Scientist: The target is a PDZ domain-containing protein from a Chloroflexota bacterium: MVGVEGMGYAISINFANSIIEQLITKGYVVRPWLGVALHSVNQWLALRYDLATDKGAFITNVASDSPADEAGLAPGDVIVGINDTEISTAEDLIQAIHSSQIDQVVKITFWRSDNKNITYATLAESPPP

The starting binder is a nanobody, numbered sequentially along its chain: QVQLAESGGGLVQAGGSLRLSCAASGRGFSDLVMGWFRQAPGKERDFVAGISSSGRQIYYADSVKGRFTITRDNYKNTLYLQMDSLKPEDTAVYYCKGLLRDRRTGREYDVWGQGTLVTVSS

This is the structural model for those sequences.
């Protein structure tokens, strides 16, 4: 469900104007996008999939040709960091991506099996709804 | 085709102990990730403790750490929950859960027991 985030706190005037322009020209809002389907990690999920951590954003699916796909992220990976931000839930990651910019290169820290890894992804435009 | 049956629930005074058992029958038993969940009156079903199929990975909810111990007996095909230092807030229906995840296909095979009531009086 792209675009359903907790953005109810504050939106800058420049951000709001960008949203309005996109609606006029494209008929929908474009957001920074990584291309992952996610589930928040908890203790049962960690047991279920033999995860190295009981916190993070567990990748359930990677969209073909997405920034995540190009970065080598895969189902079963657990994202625990983006740039300087720790990620404890799927919501944390969604918020961080939506606070970034299209074409921004982000550092992704993630677990794969028992190994903590780093990759870089260039965020793209969200696909049309 | 695993079936789960809990036993060992009952009424106990605060500070007391109970041991819950979950007997598993059917095929695929030794491959299950297993756990205990509980549902207090008016609340959602919450994770209590879980144990991997190998028995090497064990988790406890913070509310029960140090008081509850999960174990499994591969000979008897039985999951246990030893509950010590019981508190009134431990009152709930306790459910045994088994899960088999096929790592190749991603398919999951869930099974729940019928539940056993634990009442802790003050």
């Amino acid at each position: 469900m792209v675009g359903v985030e907790g953005m109810g706190y504050a939106i800058s005037i420049n951000f709001a104007n960008s949203i309005i322009e996109q609606l006029i020209t494209k008929g929908y809002v474009v957001r920074p996008w990584l291309g992952v389907a996610l589930h928040s990690v908890n203790q049962w999920l960690a047991l279920r999939y033999d995860l190295a951590t009981d916190k993070g954003a567990f990748i359930t699916n990677v969209a073909s040709d997405s920034p995540a796909d190009e970065a080598g992220l895969a189902p079963g990976d657990v994202i625990v960091g983006i740039n300087d931000t720790e990620i404890s839930t799927a919501e944390d990651l969604i918020q961080a991506i939506h606070s970034s910019q299209i074409d921004q290169v982000v550092k992704i820290t993630f677990w794969r099996s028992d190994n903590k890894n780093i990759t870089y992804a260039t965020l793209a435009e969200s696909p049309p709804p | 085709q695993v079936q789960l049956a809990e036993s060992g629930g009952g009424l106990v005074q605060a500070g007391g102990s109970l041991r819950l058992s979950c007997a598993a029958s059917g095929r695929g038993f030794s491959d299950l990730v297993m756990g205990w969940f509980r549902q207090a009156p008016g609340k959602e079903r919450d994770f209590v403790a879980g144990i991997s199929s190998s028995g090497r990975q064990i988790y406890y909810a913070d509310s029960v750490k140090g008081r509850f111990t999960i174990t499994r007996d591969n000979y008897k095909n039985t999951l246990y929950l030893q509950m010590d230092s019981l508190k009134p807030e431990d009152t709930a229906v306790y459910y045994c859960k088994g899960l088999l995840r096929d790592r190749r296909t991603g398919r999951e095979y869930d099974v729940w027991g019928q539940g056993t009531l634990v009442t802790v009086s003050s």

Where do they meet?

Colleague: Around a helical stretch of the target bearing Gln43, Trp44, Ala46, Leu47, Arg48 and Tyr49, and the following loop, Asp50 to Asp54. Every structure and binding verdict here comes from computation, not experiment.

Scientist: The first round is p.Arg101Asn + p.Arg103Tyr + p.Glu108Gln, in the binder's CDR3. Arg101 grazes target Arg48 and Tyr49, Arg103 has no steady contact, and Glu108 forms a salt bridge with target Arg48. Does this strengthen binding?

Colleague: No, predicted binding gets weaker, and no reliable pose emerges. Neutral glutamine cannot keep the salt bridge, which may contribute, but the three effects are inseparable.

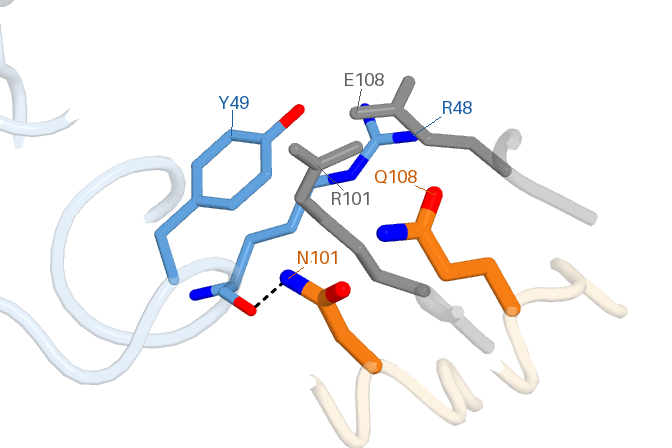
Binder substitutions p.Arg101Asn + p.Glu108Gln near target Arg48 and Tyr49, with old side chains gray, new ones orange and target residues blue. Here and below, any dashes link polar atoms that lie close in one sampled model; a bond that most other predictions lack is treated as absent in the text.

Scientist: CDR3's Leu99 rests against target Arg48. How would p.Leu99Ile change engagement?

Colleague: Predicted engagement is about unchanged. Isoleucine touches target Trp44 as well as Arg48, but the similar hydrophobic side chains seem interchangeable here. The starting design remains the running best.

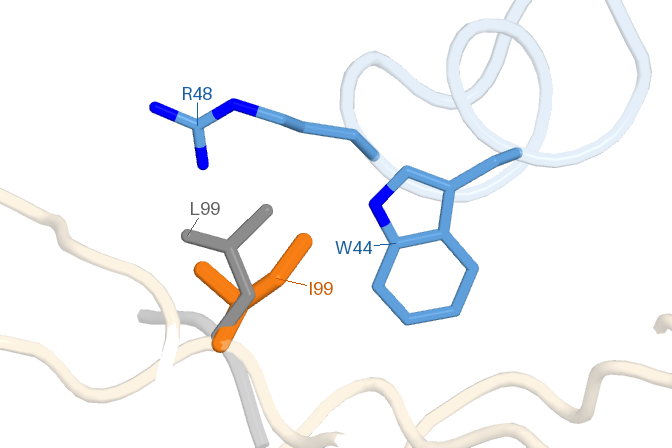
Binder p.Leu99Ile beside target Trp44 and Arg48.

Scientist: Take p.Tyr59Arg + p.Lys97Glu + p.Arg101His. CDR2's Tyr59 contacts target Gln43, Ala46, Leu47 and Asp54. In CDR3, Lys97 meets target Trp44, and Arg101 skims Arg48 and Tyr49. How do you classify it?

Colleague: As affinity-reducing in the prediction, with no dependable pose. Putting new charges against a largely hydrophobic patch could be costly, though no substitution is isolated.

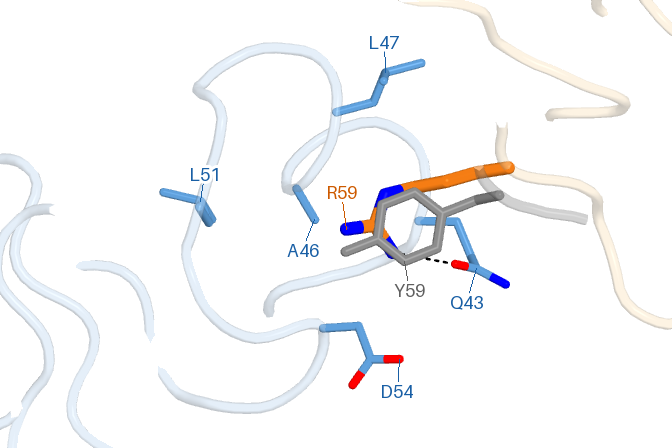
Binder p.Tyr59Arg with target Gln43, Ala46, Leu47 and Asp54.

Scientist: CDR2's Gly50 hardly reaches target Leu47. Up, down or flat after p.Gly50Leu?

Colleague: Predicted binding is sharply up, making this the running best. Leucine packs against target Leu47, probably filling space glycine leaves empty. The pose also shifts: binder Ser52 now meets target Leu47 and hydrogen-bonds to Asp50, while some framework contacts disappear. The gain may reflect that repositioning too.

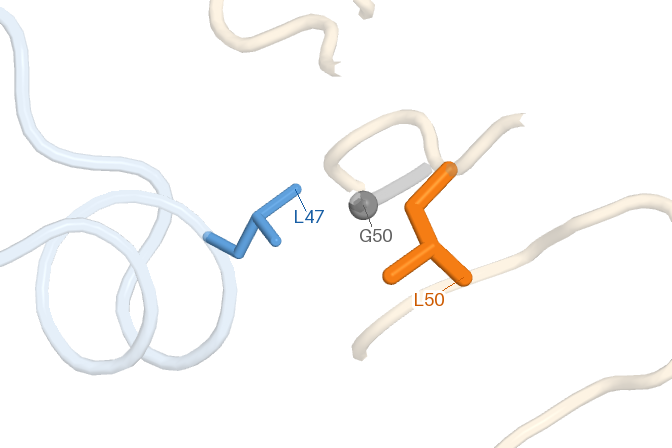
Binder p.Gly50Leu beside target Leu47.

Scientist: Next is p.Leu32Asp + p.Ser54His + p.Gln57Leu. CDR1's Leu32 leans on target Arg48. In CDR2, Ser54 hydrogen-bonds to target Asp50, while Gln57 touches target Ala46 and Leu47 and bonds to Leu51's backbone. Is binding strengthened?

Colleague: No, it is predicted to be much weaker, without a trustworthy pose. Leucine's side chain cannot hydrogen-bond and histidine is bulkier than serine, so disrupted bonding to the target loop is plausible.

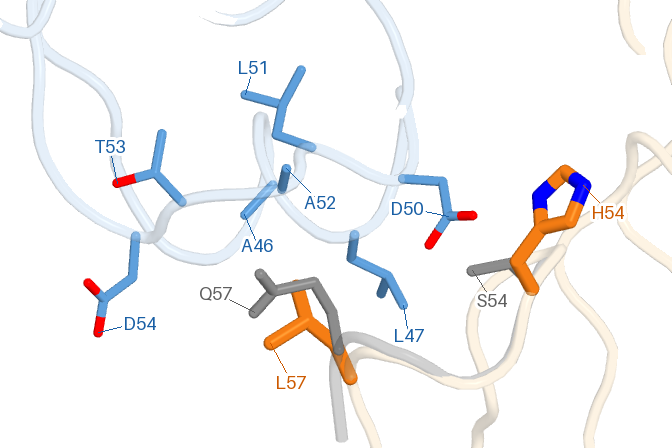
Binder p.Gln57Leu + p.Ser54His near target Ala46, Leu47, Asp50 and Leu51.

Scientist: Binder Arg103 still has no steady partner. What does p.Arg103Leu do to engagement?

Colleague: It weakens modelled engagement. Leucine gains a contact with target Tyr49, so the contacts don't explain the decline.

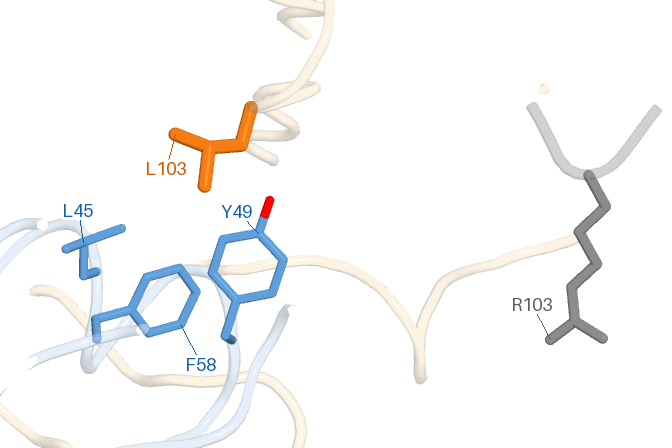
Binder p.Arg103Leu near target Leu45, Tyr49 and Phe58, with the old binder laid onto the new pose.

Scientist: Consider p.Leu50Ala + p.Gln57Tyr + p.Tyr59Ile, all in CDR2. Each old residue touches target Leu47. Gln57 also engages target Ala46 and Leu51's backbone, and Tyr59 meets target Gln43. Enhancing, reducing or neutral?

Colleague: Predicted to be affinity-enhancing, and all three carry forward. Ala50 keeps target Leu47, and Ile59 adds target Trp44. Tyr57 spreads across target Ala46, Leu47, Asp50 and Leu51, bonding to the backbones of Leu51 and Thr53. A ring that packs while its hydroxyl bonds plausibly suits this helix-loop junction, although the credit belongs to the set.

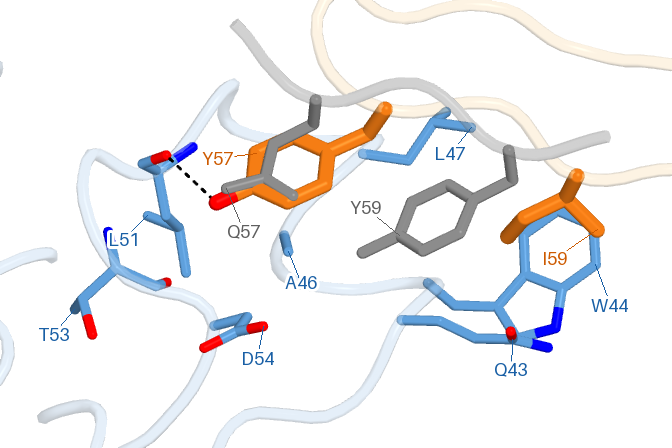
Binder p.Gln57Tyr + p.Tyr59Ile with target Gln43, Trp44, Ala46, Leu47, Leu51 and Thr53.

Scientist: Now p.Ser52Gly + p.Tyr57Arg + p.Arg104Glu. Ser52 touches target Leu47 and bonds to Asp50, Tyr57 spans that junction, and CDR3's Arg104 has no stable contact. Which way does binding go?

Colleague: Far down, by prediction. Gly52 loses target Asp50, and binder Ser53 and Ser54 each lose a bond to it. Arg57 keeps the backbone bonds but not the packing on target Asp50 and Leu51, while Glu104 stays unengaged. The hold on the loop probably loosens.

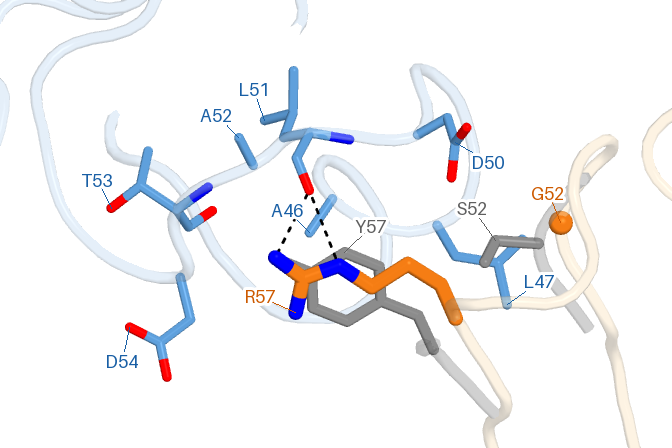
Binder p.Tyr57Arg + p.Ser52Gly near target Leu47, Asp50, Leu51 and Thr53.

Scientist: In CDR2, Ala50 touches target Leu47, Ile51 just brushes it, and Tyr57 covers the junction. Does p.Ala50Val + p.Ile51Leu + p.Tyr57Arg strengthen binding?

Colleague: No, computed binding gets much weaker. Val50 adds target Trp44, Leu51 remains marginal, and Arg57 gains a salt bridge to target Asp54. But the ring's loop packing goes, as does binder Ser53's bond to target Asp50. The new charge pair apparently cannot compensate.

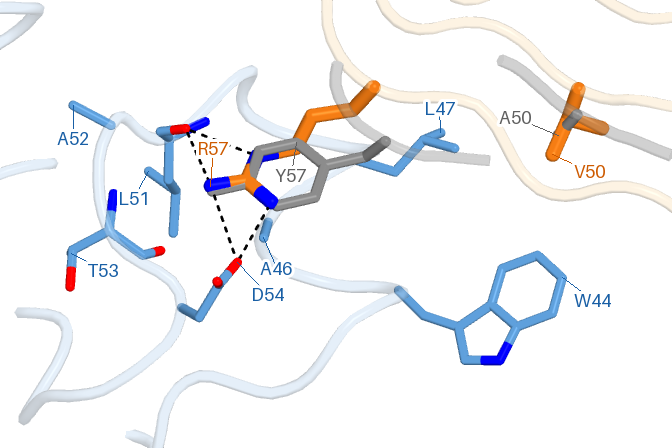
Binder p.Tyr57Arg + p.Ala50Val near target Trp44, Leu47, Leu51 and Asp54.

Scientist: CDR1's Val33 sits against target Arg48. How would p.Val33Tyr affect engagement?

Colleague: It stays about the same in the model. Tyrosine reaches target Leu47 too, but binder Arg101 loses target Tyr49, perhaps an even trade. The running best keeps valine.

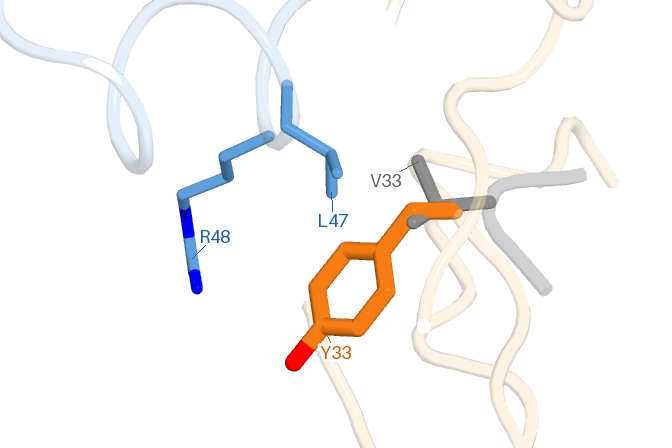
Binder p.Val33Tyr beside target Leu47 and Arg48.

Scientist: Classify p.Ser54Tyr + p.Tyr57Leu + p.Arg101Glu. Ser54 bonds to target Asp50, Tyr57 packs and bonds at the junction, and Arg101 touches target Tyr49 near the like-charged Arg48.

Colleague: Strongly affinity-reducing, as predicted, with no convincing pose. Glutamate might relieve the repulsion, but replacing both CDR2 hydrogen-bonding residues probably outweighs any benefit.

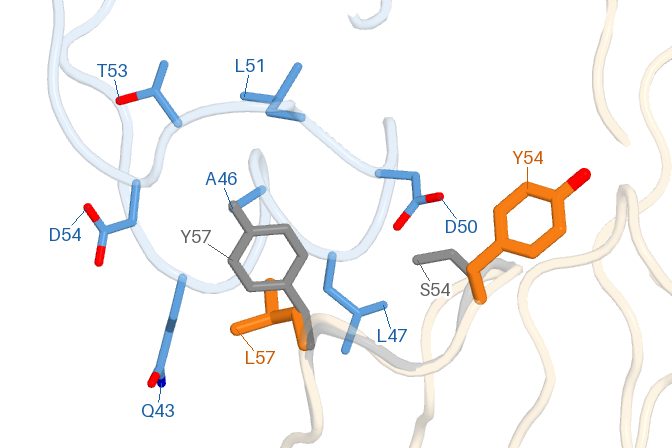
Binder p.Tyr57Leu + p.Ser54Tyr, laid onto the earlier pose, near target Leu47, Asp50, Leu51 and Thr53.

Scientist: Then p.Ser53Thr + p.Arg56Asn + p.Ile59Thr, in CDR2. Ser53 bonds to target Asp50. Arg56 forms salt bridges with target Asp50 and Asp114 and bonds to the loop's backbone. Ile59 meets target Gln43, Trp44 and Leu47. Up, down or flat?

Colleague: Steeply down in the prediction, and the pose is uncertain. Asparagine lacks arginine's charge and reach, and threonine offers less hydrophobic surface than isoleucine. Either could matter.

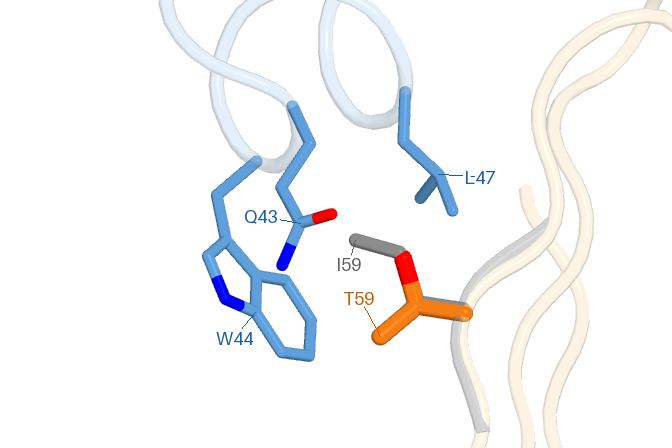
Binder p.Ile59Thr, laid onto the earlier pose, near target Gln43, Trp44 and Leu47.

Scientist: Val33 touches target Arg48, while Leu99 and Arg103 have no steady partners. Does p.Val33Tyr + p.Leu99Phe + p.Arg103Leu strengthen binding?

Colleague: Yes, it strengthens predicted binding and becomes the running best. Tyr33 contacts target Leu47 and Arg48, Leu103 contacts target Tyr49 and Phe58, and Phe99 finds no steady partner. Binder Ala50 gains target Trp44 and binder Arg101 gains target Arg48, though binder Glu108 loses its salt bridge. Broader packing may explain it, but context seems to matter: alone, Tyr33 is neutral and Leu103 hurts an earlier design.

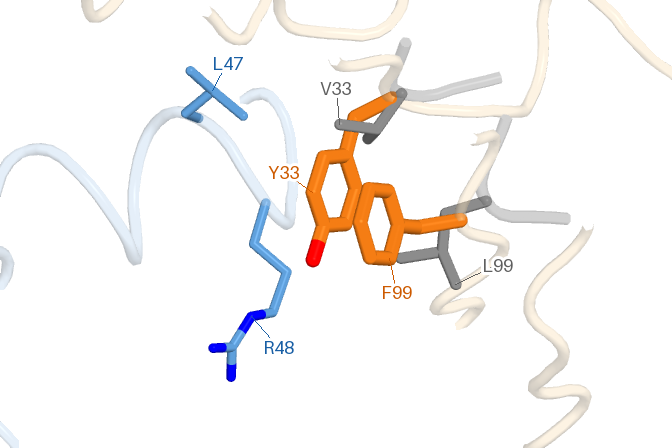
Binder p.Val33Tyr + p.Leu99Phe with target Leu47 and Arg48.

Scientist: Now p.Tyr33Asn + p.Ser52Gly + p.Leu103Arg. Tyr33 and Leu103 make the contacts you just described, and Ser52 touches target Leu47 and bonds to Asp50. How does engagement change?

Colleague: Computed engagement weakens greatly. Asn33 bonds to target Arg48's backbone, and Arg103 touches target Tyr49, Phe58 and Gly76. However, Gly52 loses target Asp50, and binder Ser53, Ser54 and Arg56 each lose a bond to it. This echoes the earlier Gly52 variant, suggesting that serine organizes the network.

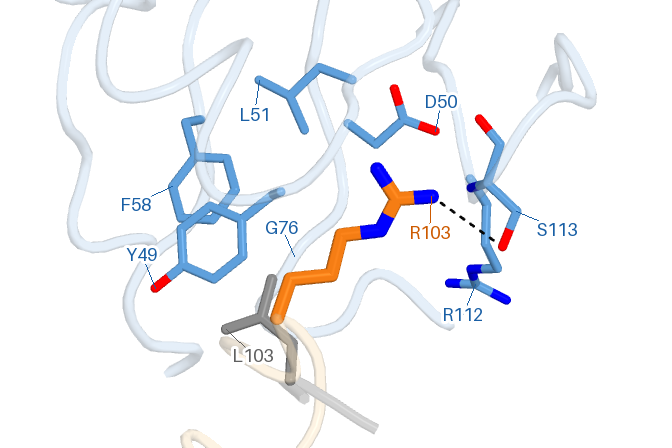
Binder p.Leu103Arg near target Tyr49, Phe58 and Gly76.

Scientist: Ala50 meets target Trp44 and Leu47, Arg56 bridges target Asp50 and Asp114, and Leu103 lies on target Tyr49 and Phe58. How would you class p.Ala50Ser + p.Arg56Lys + p.Leu103Thr?

Colleague: Predicted to reduce affinity severely, with no reliable pose. Hydrophobic contact positions turn polar, and lysine keeps the charge without arginine's branched hydrogen-bonding group. Their shares of the loss are unknown.

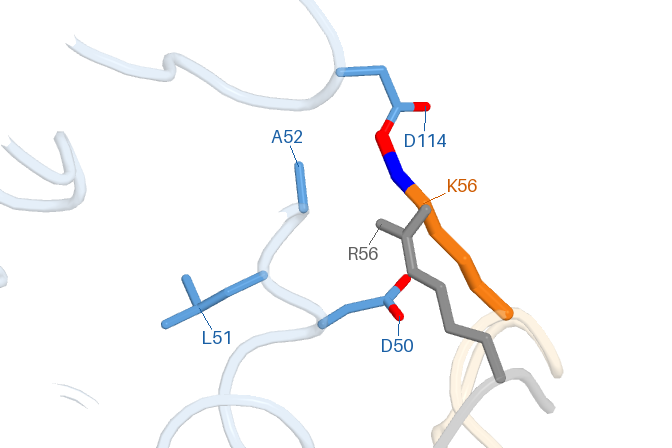
Binder p.Arg56Lys near target Asp50, Leu51, Ala52 and Asp114.

Scientist: Take p.Tyr33Trp + p.Ser54Thr + p.Tyr57Val. Tyr33 touches target Leu47 and Arg48, Ser54 bonds to target Asp50 through side chain and backbone, and Tyr57 spans the junction. Does binding rise, fall or hold?

Colleague: It is expected to fall. Trp33 keeps both partners, but Thr54 loses the backbone bond and Val57 reaches only target Ala46 and Leu47. Binder Ser53 and Arg56 also lose bonds to the target loop, so weaker anchoring there is the likely cause.

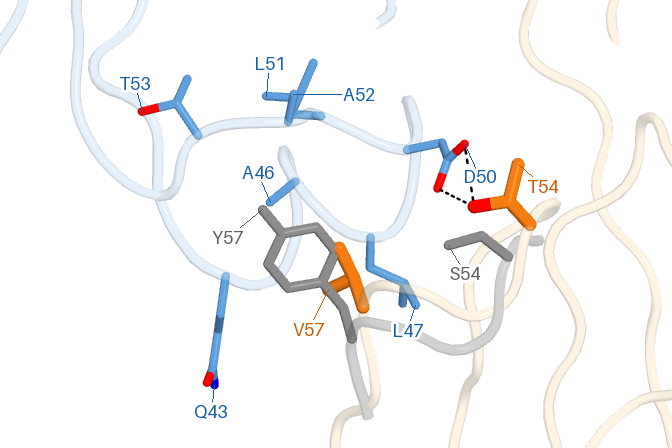
Binder p.Tyr57Val + p.Ser54Thr near target Ala46, Leu47, Asp50 and Leu51.

Scientist: Tyr33, Ser52 and Ile59 all touch target Leu47. Tyr33 also meets target Arg48, Ser52 bonds to Asp50, and Ile59 reaches Gln43 and Trp44. Would p.Tyr33Phe + p.Ser52Val + p.Ile59Leu strengthen binding?

Colleague: No, modelled binding is far weaker. Phe33 lies against target Arg48, Tyr49 and Asp50, Val52 touches Asp50 without bonding, and Leu59 only grazes Leu47. Binder Phe47 and Ala50 lose their packing too, suggesting the nanobody slips off the hydrophobic patch.

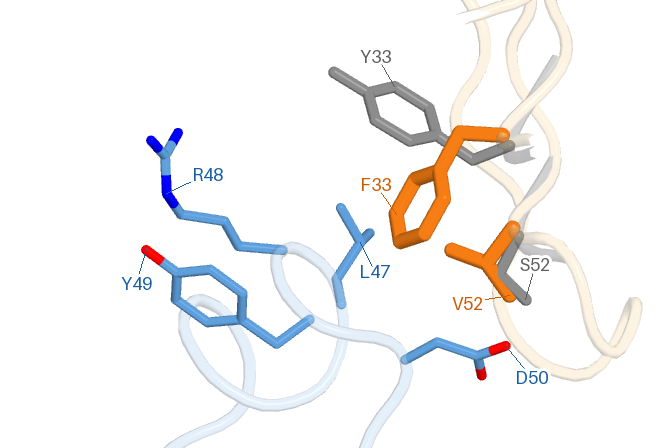
Binder p.Tyr33Phe + p.Ser52Val near target Leu47, Arg48, Tyr49 and Asp50, with the old binder laid onto the new pose.

Scientist: Binder Tyr57 packs against target Ala46, Leu47, Asp50 and Leu51 and bonds to Leu51's backbone. What would p.Tyr57Met do to engagement?

Colleague: It weakens predicted engagement greatly. Methionine touches target Ala46, Leu47 and Thr53 but loses Asp50, Leu51 and the hydrogen bond. Binder Leu103 also leaves target Phe58, although binder Glu108 regains its salt bridge. This single change suggests that hydrophobic bulk cannot replace tyrosine's ring and hydroxyl.

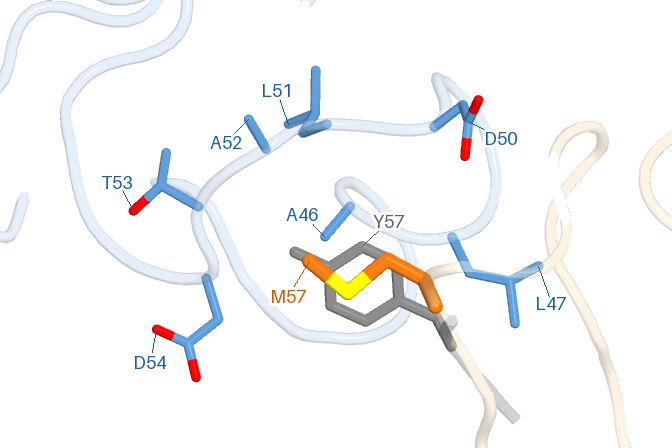
Binder p.Tyr57Met near target Ala46, Leu47, Asp50, Leu51 and Thr53.

Scientist: Which design is best overall?

Colleague: The one carrying p.Val33Tyr + p.Gly50Ala + p.Gln57Tyr + p.Tyr59Ile + p.Leu99Phe + p.Arg103Leu. It has a confidently modelled interface and is predicted to bind far better than the start: QVQLAESGGGLVQAGGSLRLSCAASGRGFSDLYMGWFRQAPGKERDFVAAISSSGRYIIYADSVKGRFTITRDNYKNTLYLQMDSLKPEDTAVYYCKGFLRDLRTGREYDVWGQGTLVTVSS

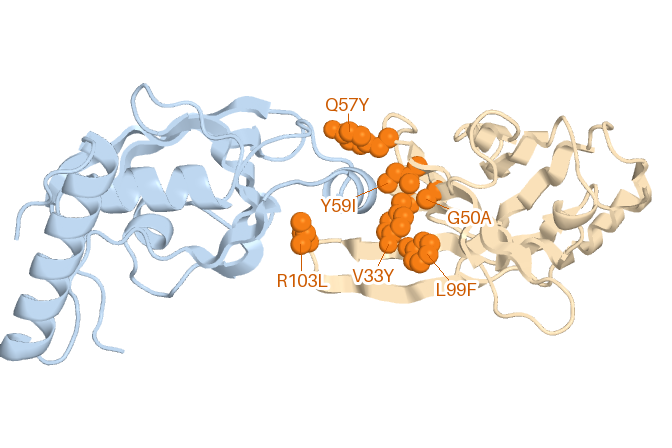
The final complex, target pale blue and binder pale orange, with side chains that differ from the start as orange spheres.

Scientist: So what does this target want?

Colleague: The predictions favor hydrophobic cover for target Trp44 and Leu47, supplied by binder Phe47, Ile59 and a nonpolar side chain at 50, here alanine. They favor tyrosine at binder 57, packing across helix and loop while bonding to the target backbone. Target Asp50 is best served by small hydroxyl groups from binder Ser52, Ser53 and Ser54, with binder Arg56 bridging it and target Asp114. Binder Tyr33, Arg101 and Leu103 extend the interface over target Arg48, Tyr49 and Phe58, though the benefit of Tyr33 and Leu103 appears only in combination.

The predictions argue against replacing binder Tyr57 and, less directly because those substitutions come in groups, against disturbing the serines or Arg56, or putting strongly polar side chains at 50 and 59. An added contact or salt bridge is not enough by itself, especially when the hold on the target's Asp50 loop suffers.